# Minibinder variants against an Anaerococcus LuxR family regulator

The target is a LuxR family transcriptional regulator from Anaerococcus.

Target sequence: MKIIILDDHKIFGESLRALLMENAEISQCDFVSAIEEFYKKIETDSYDICLLDINLDKNSGFDVLKNLRAKKFGFKILILSSYTNPIYKKKALDLGAAGYISKSIDSKSLIEKICQINNGFSFTNEKHFENPLTKREEEVLKALITGKTNTQIAKGLYISERTLYHHIENIYNKLKVENKVELYGKALELGYVDRF

Starting binder sequence: SGRLPRHARVLMTLLQQSLNELRERGGPEEDMRRVRRYKRELRRLFREGRYEEFIEVYRKAARILFTPEEYRTAERLLEAFRRRANQ

The two are predicted to dock like this:
Amino acid sequence: MKIIILDDHKIFGESLRALLMENAEISQCDFVSAIEEFYKKIETDSYDICLLDINLDKNSGFDVLKNLRAKKFGFKILILSSYTNPIYKKKALDLGAAGYISKSIDSKSLIEKICQINNGFSFTNEKHFENPLTKREEEVLKALITGKTNTQIAKGLYISERTLYHHIENIYNKLKVENKVELYGKALELGYVDRF
Amino acid sequence: SGRLPRHARVLMTLLQQSLNELRERGGPEEDMRRVRRYKRELRRLFREGRYEEFIEVYRKAARILFTPEEYRTAERLLEAFRRRANQ
């Protein structure tokens, strides 16, 4: 299959291109960092899949996606994003994207999804989320959802219960939850459980 | 995939945490015994693939352990569990 990557983050885009070219099913993978060059490439070359960054410099990847839909290009579009907001995912899928995936996805999972999209599968039910929590906040969240008490967590992390309370408050604010049931539900929905 | 077992584990861990809170505040021993019995039944039902019965028994435990607001959220978690079980 032939792939084109549009992403203004040059190190990520070139690293992803190199990684994808290690797969024998990928006969060509091009990386472009500028929208003008992208449009020139897709007019001169044929591709099966486009990996599109939703947050391009000065322009939204949504504007590119709308334009590609209007011109009826024959390739499938997989959105890569640091932002896994459900609103952005719904908007991208409504505009005809075949999938919406976090840039934090591991390479094996990314290659599997690319291959499945090339074979006609859609990832409309997948959730891949950018991590809004700091590393310390993730440690606290992991401990909370394993059923440890606040006293046990504070002792195990060598912090005061007051410091732990501030971490918990920040987690609740960042995840927009008000009780433990919402916290567990949000952790499951956003994939924190799957990452632990 | 392994997503359904992870959903069940999250649901079961939530019950255990809530049972611990009930114990710490000196809740009724009968309620704690009922929740422990429901947890054993939930493990069996999940292992046997009896997911609708799992949901019903979970609701019984949730009615003992959760506030009305928490129970409403738990219903949404159980509906998500049902949908994944049917995939």

All structures and binding outcomes described here are computed predictions, not assay measurements.

## Helix 4 and the target surface around Val181

E70D shortens Glu70 in binder helix 4, which lies against target Asn179 and Val181 and forms a salt bridge with Lys180. The predicted effect is reduced target engagement, so the starting design stays. The variant cannot be placed reliably, leaving the cause uncertain.

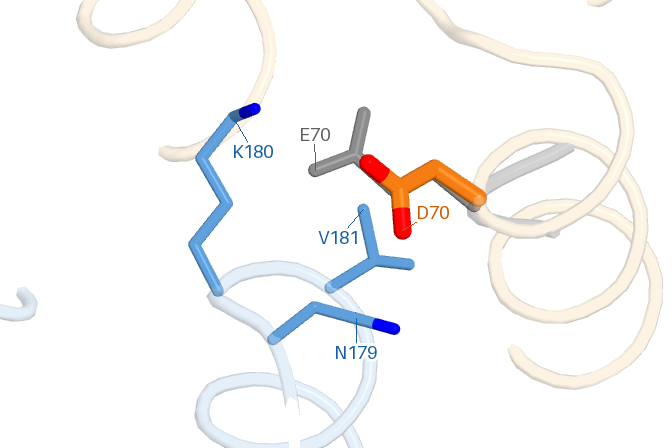
E70D overlaid on the earlier pose near target Asn179, Lys180 and Val181, with the old side chain gray, the new one orange and target residues blue. The close-ups each come from a single predicted structure, whose polar contacts are dashed; the text goes by what most predictions agree on, which may be fewer bonds.

T73A trims binder Thr73, which contacts target Val181 and Glu182. The variant is predicted to bind more strongly and becomes the best design so far. Ala73 keeps the Val181 contact, while target Glu182 gains a salt bridge with binder Arg76 and no longer lies near the like-charged binder Glu69. A smaller side chain probably lets the helix settle more favorably.

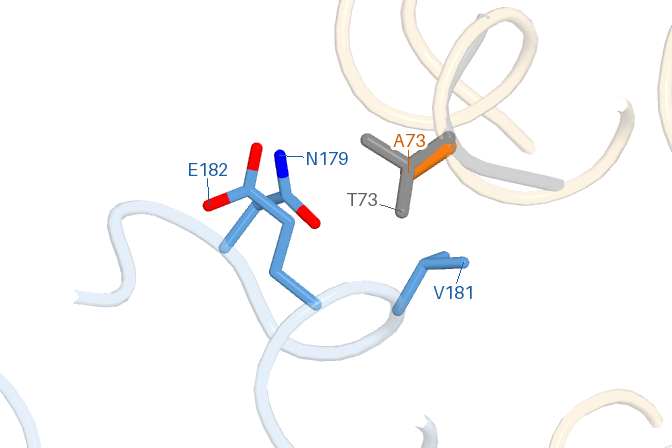
T73A in the new pose, with target Asn179, Val181 and Glu182.

E69I replaces binder Glu69, which only grazes target Asn179. The change leaves predicted binding about the same and is not kept. Ile69 is equally peripheral, and a new contact between binder Arg3 and target Tyr83 brings no evident benefit.

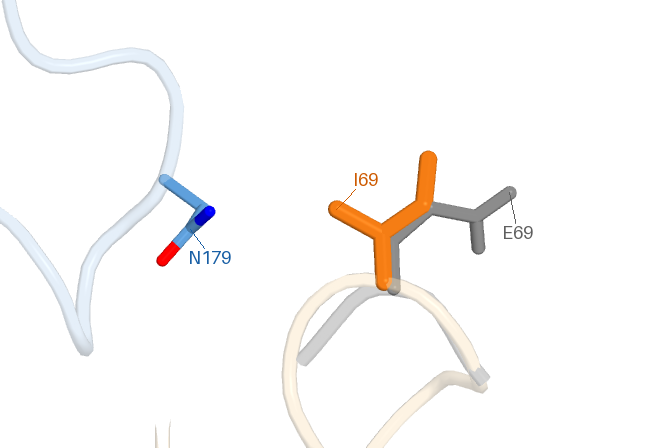
E69I in the new pose, beside target Asn179.

R6G/E70I alters two charged binder residues: Arg6 in helix 1 touches target Val193 and pairs with Asp194, while Glu70 touches target Asn179 and Val181 and pairs with Lys180. This form is predicted to perform worse than the best design so far. Both salt bridges disappear, Gly6 makes little contact, and Ile70 retains only Asn179. Either change could be responsible.

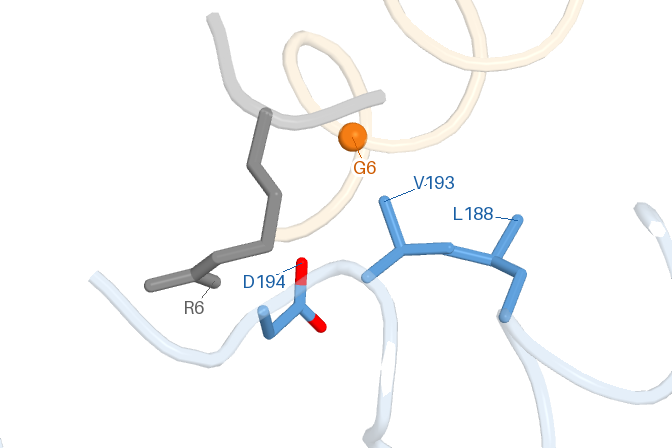
R6G with target Leu188, Val193 and Asp194.

E69S puts a small polar residue in place of binder Glu69, at the fringe of target Asn179. The modelled grip tightens, and the change is carried forward. Ser69 also just brushes Asn179, so the contacts do not explain the gain. Nor does loss of charge alone, since isoleucine did not help.

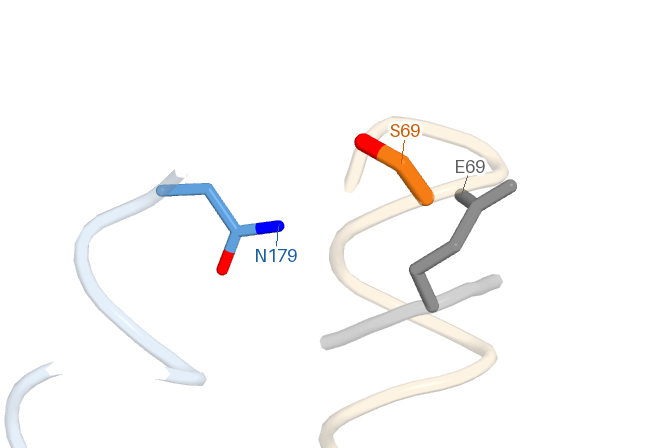
E69S beside target Asn179.

## Both helices along the target stretch from Lys180 to Val193

R6H/H7F changes binder Arg6, which rests on target Val193, and binder His7, which rests on target Leu188. Predicted affinity is roughly preserved, and neither change is kept. His6 scarcely reaches the target, while Phe7 maintains the Leu188 contact.

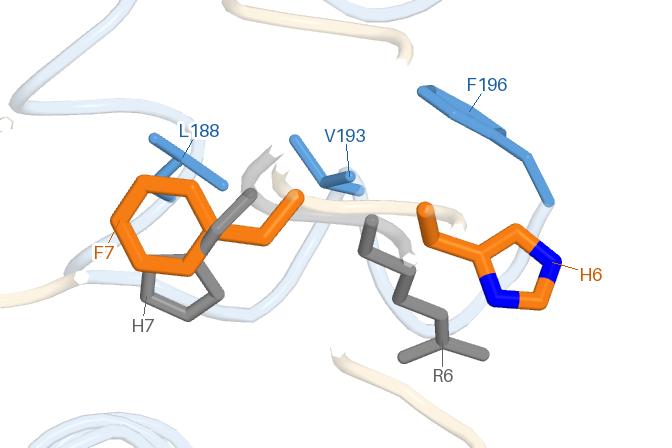
R6H/H7F in the new pose, with target Leu188, Val193 and Phe196.

A73V enlarges binder Ala73, which sits against target Val181. Predicted engagement is greatly reduced relative to the best design so far. Val73 also reaches target Glu182, the pose shifts, and binder Arg76 loses its salt bridge to that residue. The position appears to have little room for a branched side chain.

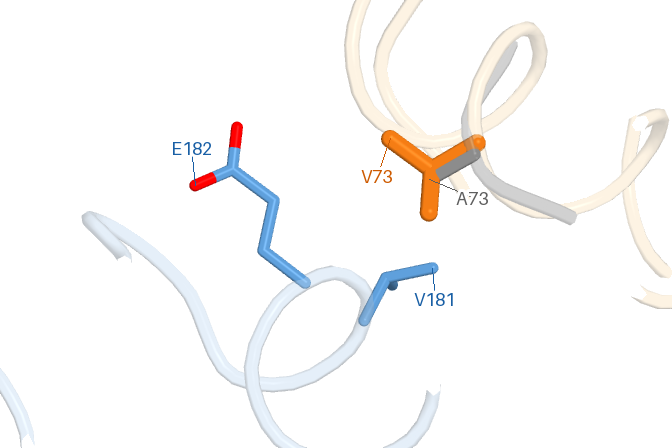
A73V in the new pose, with target Val181 and Glu182.

L14I reshapes binder Leu14, which nestles among target Lys180, Val181 and Tyr184. The variant is expected to bind less strongly and is dropped. Ile14 misses Lys180, and binder Gln17 loses its hydrogen bond to Tyr184. Branching nearer the backbone may fit this surface less well.

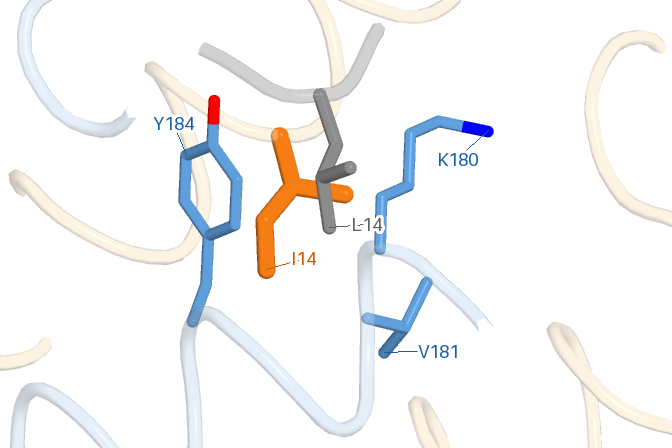
L14I with target Lys180, Val181 and Tyr184.

E21R/R76E reverses the charges of binder Glu21 and Arg76, the salt-bridge partners of target Lys180 and Glu182, respectively. The pair greatly weakens predicted binding and is rejected. No reliable pose emerges. Repulsion at both sites is plausible, but the two effects cannot be separated.

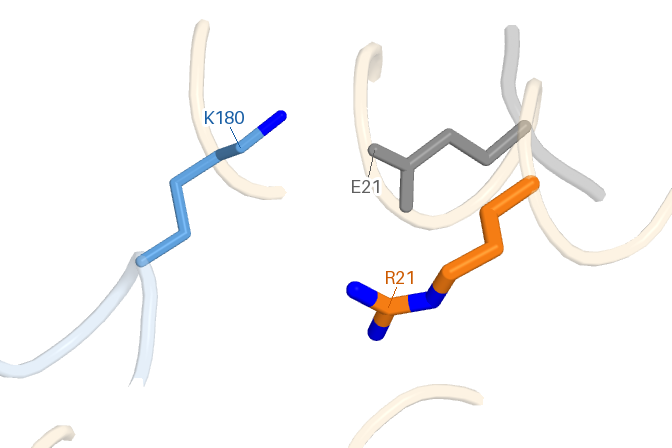
E21R beside target Lys180.

R3M/Q17V replaces binder Arg3, which has no stable target contact, and binder Gln17, which hydrogen-bonds to target Tyr184. This form is predicted to perform better, and both changes are carried forward. Met3 meets target Leu188, Val17 lies against target Gly147 and Lys180, and binder Arg6 gains a hydrogen bond to the backbone of target Val193. Added nonpolar contact probably outweighs the lost Tyr184 bond, though neither change is tested alone.

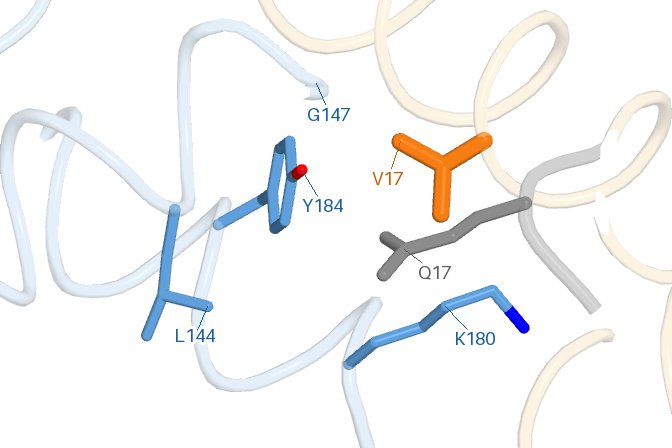
Q17V with target Leu144, Gly147, Lys180 and Tyr184.

## Around target Lys180 and Leu188

E21R/F46L changes binder Glu21, paired with target Lys180, and Phe46 in binder helix 2, which touches target Phe196. The modelled grip loosens, and the variant is set aside. The pose shifts, Arg21 places a positive charge near Lys180, and binder Leu46 and Arg9 both lack the Phe196 contact. Repulsion and lost packing may each contribute.

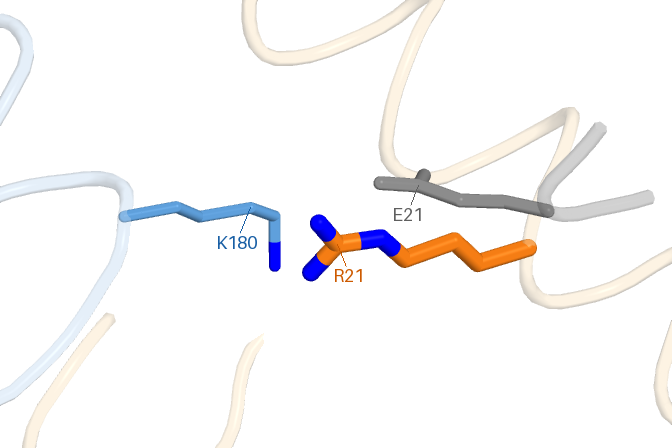
E21R near target Lys180.

S18Y/E70N replaces two binder partners of target Lys180: Ser18, which hydrogen-bonds to it, and Glu70, which forms a salt bridge. Predicted affinity slips, so neither change is kept. Tyr18 only skims the target, Asn70 touches just target Val181, and binder Phe66 loses its Val181 contact. The loss of polar partners for Lys180 is a likely cause.

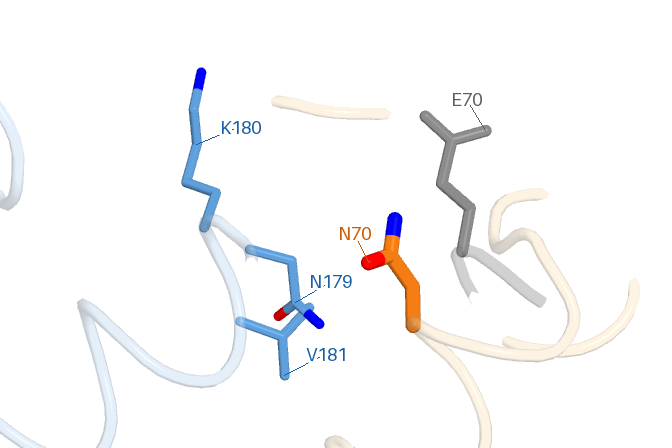
E70N with target Asn179, Lys180 and Val181.

H7M substitutes methionine for binder His7, which lies on target Leu188. Predicted engagement is comparable to the best design so far, which stays in place. Met7 keeps the Leu188 contact. Binder Arg6 gains a salt bridge with target Asp194, perhaps offset by contacts lost at target Arg195 and Phe196.

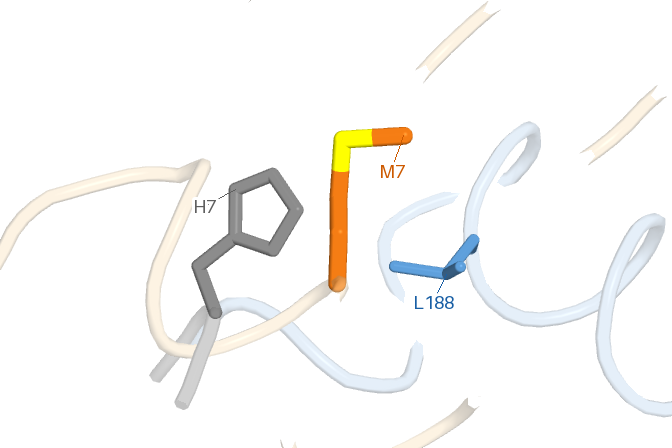
H7M beside target Leu188.

H7M/R84E combines that change at binder His7 with a charge reversal at binder Arg84, which lightly touches target Tyr83 and Leu188. The variant is predicted to bind more strongly, and both changes are kept. Binder Met7 and Met3 now reach target Phe121, and binder Arg6 hydrogen-bonds to target Asn119. Because H7M alone is neutral, R84E appears to matter, by itself or together with Met7. Its effect is probably indirect, as Glu84 makes no lasting target contact.

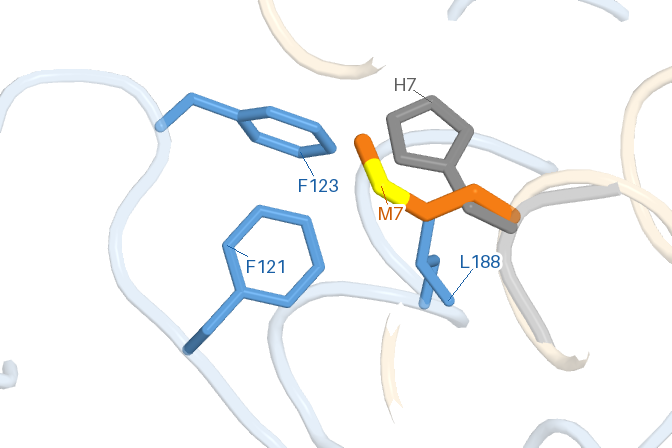
H7M in the new pose, with target Phe121, Phe123 and Leu188.

## The central helix of the site and its flanking loops

L14I/E70M changes binder Leu14, which contacts target Lys180, Val181 and Tyr184, and binder Glu70, which pairs with Lys180. The combination weakens predicted binding and is dropped. Both new residues still lie against the target, but Lys180 loses that salt bridge and its hydrogen bond with binder Ser18. Nonpolar contact seems a poor substitute for these bonds.

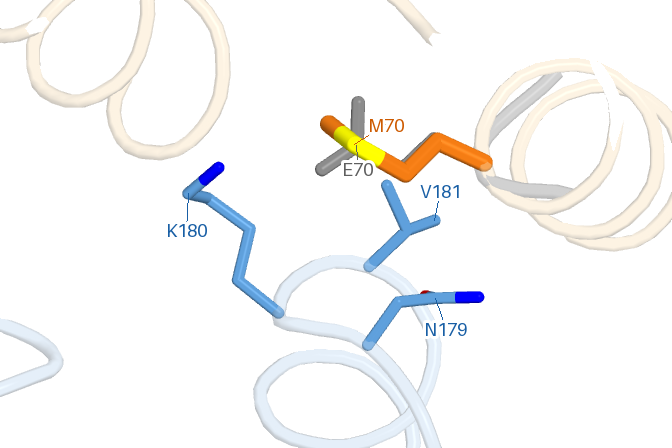
E70M with target Asn179, Lys180 and Val181.

E70D/A80S shortens binder Glu70, beside target Asn179, Lys180 and Val181, and adds a hydroxyl to binder Ala80, which touches target Phe123. This form is predicted to perform worse than the best design so far. Asp70 keeps the salt bridge but loses Asn179, Ser80 has no stable contact, and helix 1 loses contacts with target Asn119 and Phe121. Together with E70D alone, this suggests that length matters at position 70 as well as charge.

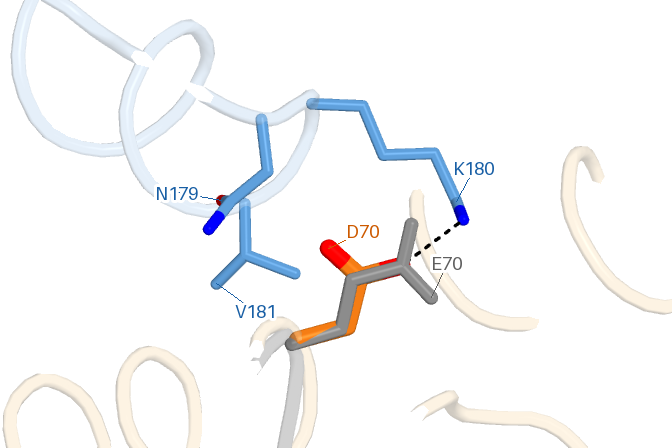
E70D in the new pose, with target Asn179, Lys180 and Val181.

P5R/T13V replaces binder Pro5, which lies against target Arg195 and Phe196 and shares a backbone hydrogen bond with the latter, and binder Thr13, which touches target Tyr184. The modelled grip loosens, and the pair is not kept. Val13 still meets Tyr184, but Arg5 disengages and binder Met3 loses target Phe121 and Leu188. The contacts point toward P5R, although no variant isolates it.

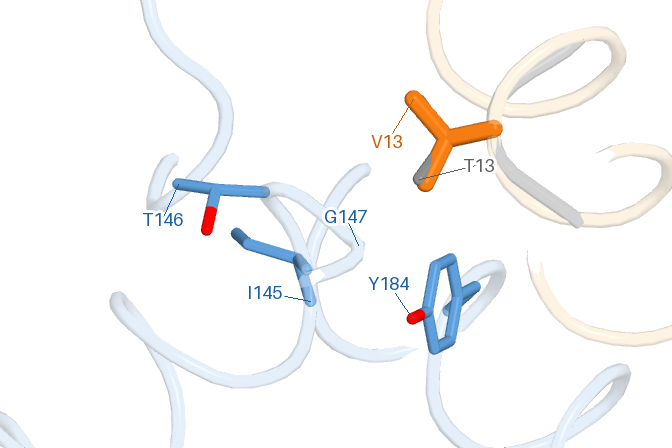
T13V in the new pose, with target Ile145, Thr146, Gly147 and Tyr184.

A73L places leucine at binder Ala73, against target Val181. Predicted affinity falls sharply, and alanine stays. Leu73 extends to target Glu182, and helix 1 gains contacts at target Ile145 and Gly147 while losing others at Asn119 and Phe121. As with valine, the added bulk probably disturbs how the binder sits.

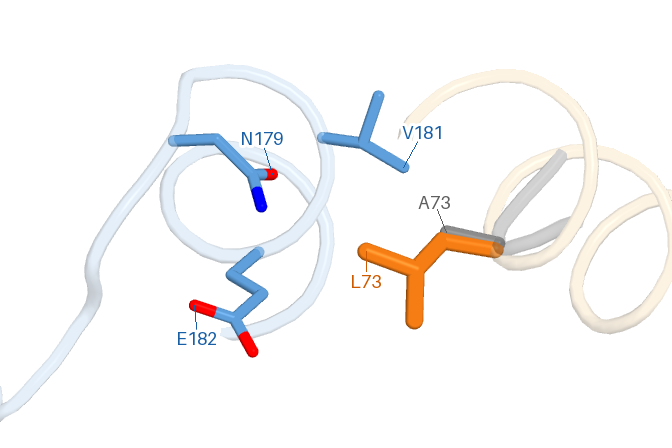
A73L in the new pose, with target Asn179, Val181 and Glu182.

## The whole interface

The best design overall carries R3M/H7M/Q17V/E69S/T73A/R84E. It is predicted to bind far better than the start, and its interface is modelled with confidence.

Final binder sequence: SGMLPRMARVLMTLLQVSLNELRERGGPEEDMRRVRRYKRELRRLFREGRYEEFIEVYRKAARILFTPSEYRAAERLLEAFRREANQ

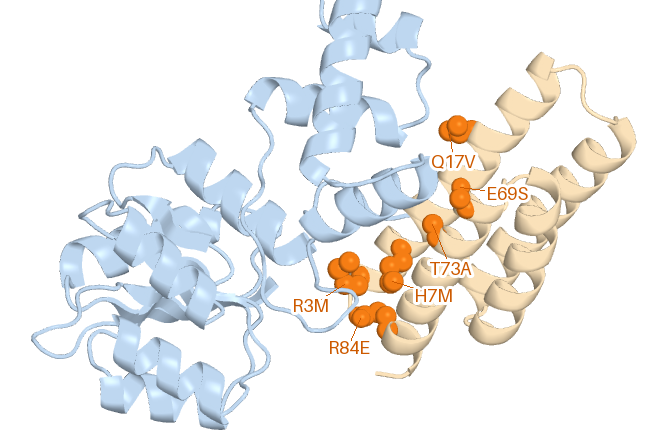
The final complex, with the target pale blue, the binder pale orange and side chains that differ from the start as orange spheres.

The predictions favor a largely nonpolar face on binder helix 1: Met3 and Met7 against target Phe121 and Leu188, Val10 and Leu14 against target Tyr184, and Val17 against target Gly147 and Lys180. They also favor polar partners for the target's charges, with binder Ser18, Glu21 and Glu70 around Lys180 and binder Arg76 opposite Glu182. Binder Pro5, Arg6, Arg9 and Phe46 hold the target's C-terminal loop.

On helix 4, alanine is the preferred residue among those tried at position 73, serine at 69, and glutamate at 84 when accompanied by Met7. The clearest thing to avoid is bulk at position 73. Aspartate at 70 and isoleucine at 14 are each disfavored alone, as are the combinations that remove the Glu70 charge, replace Pro5, or set like charges opposite target Lys180 and Glu182.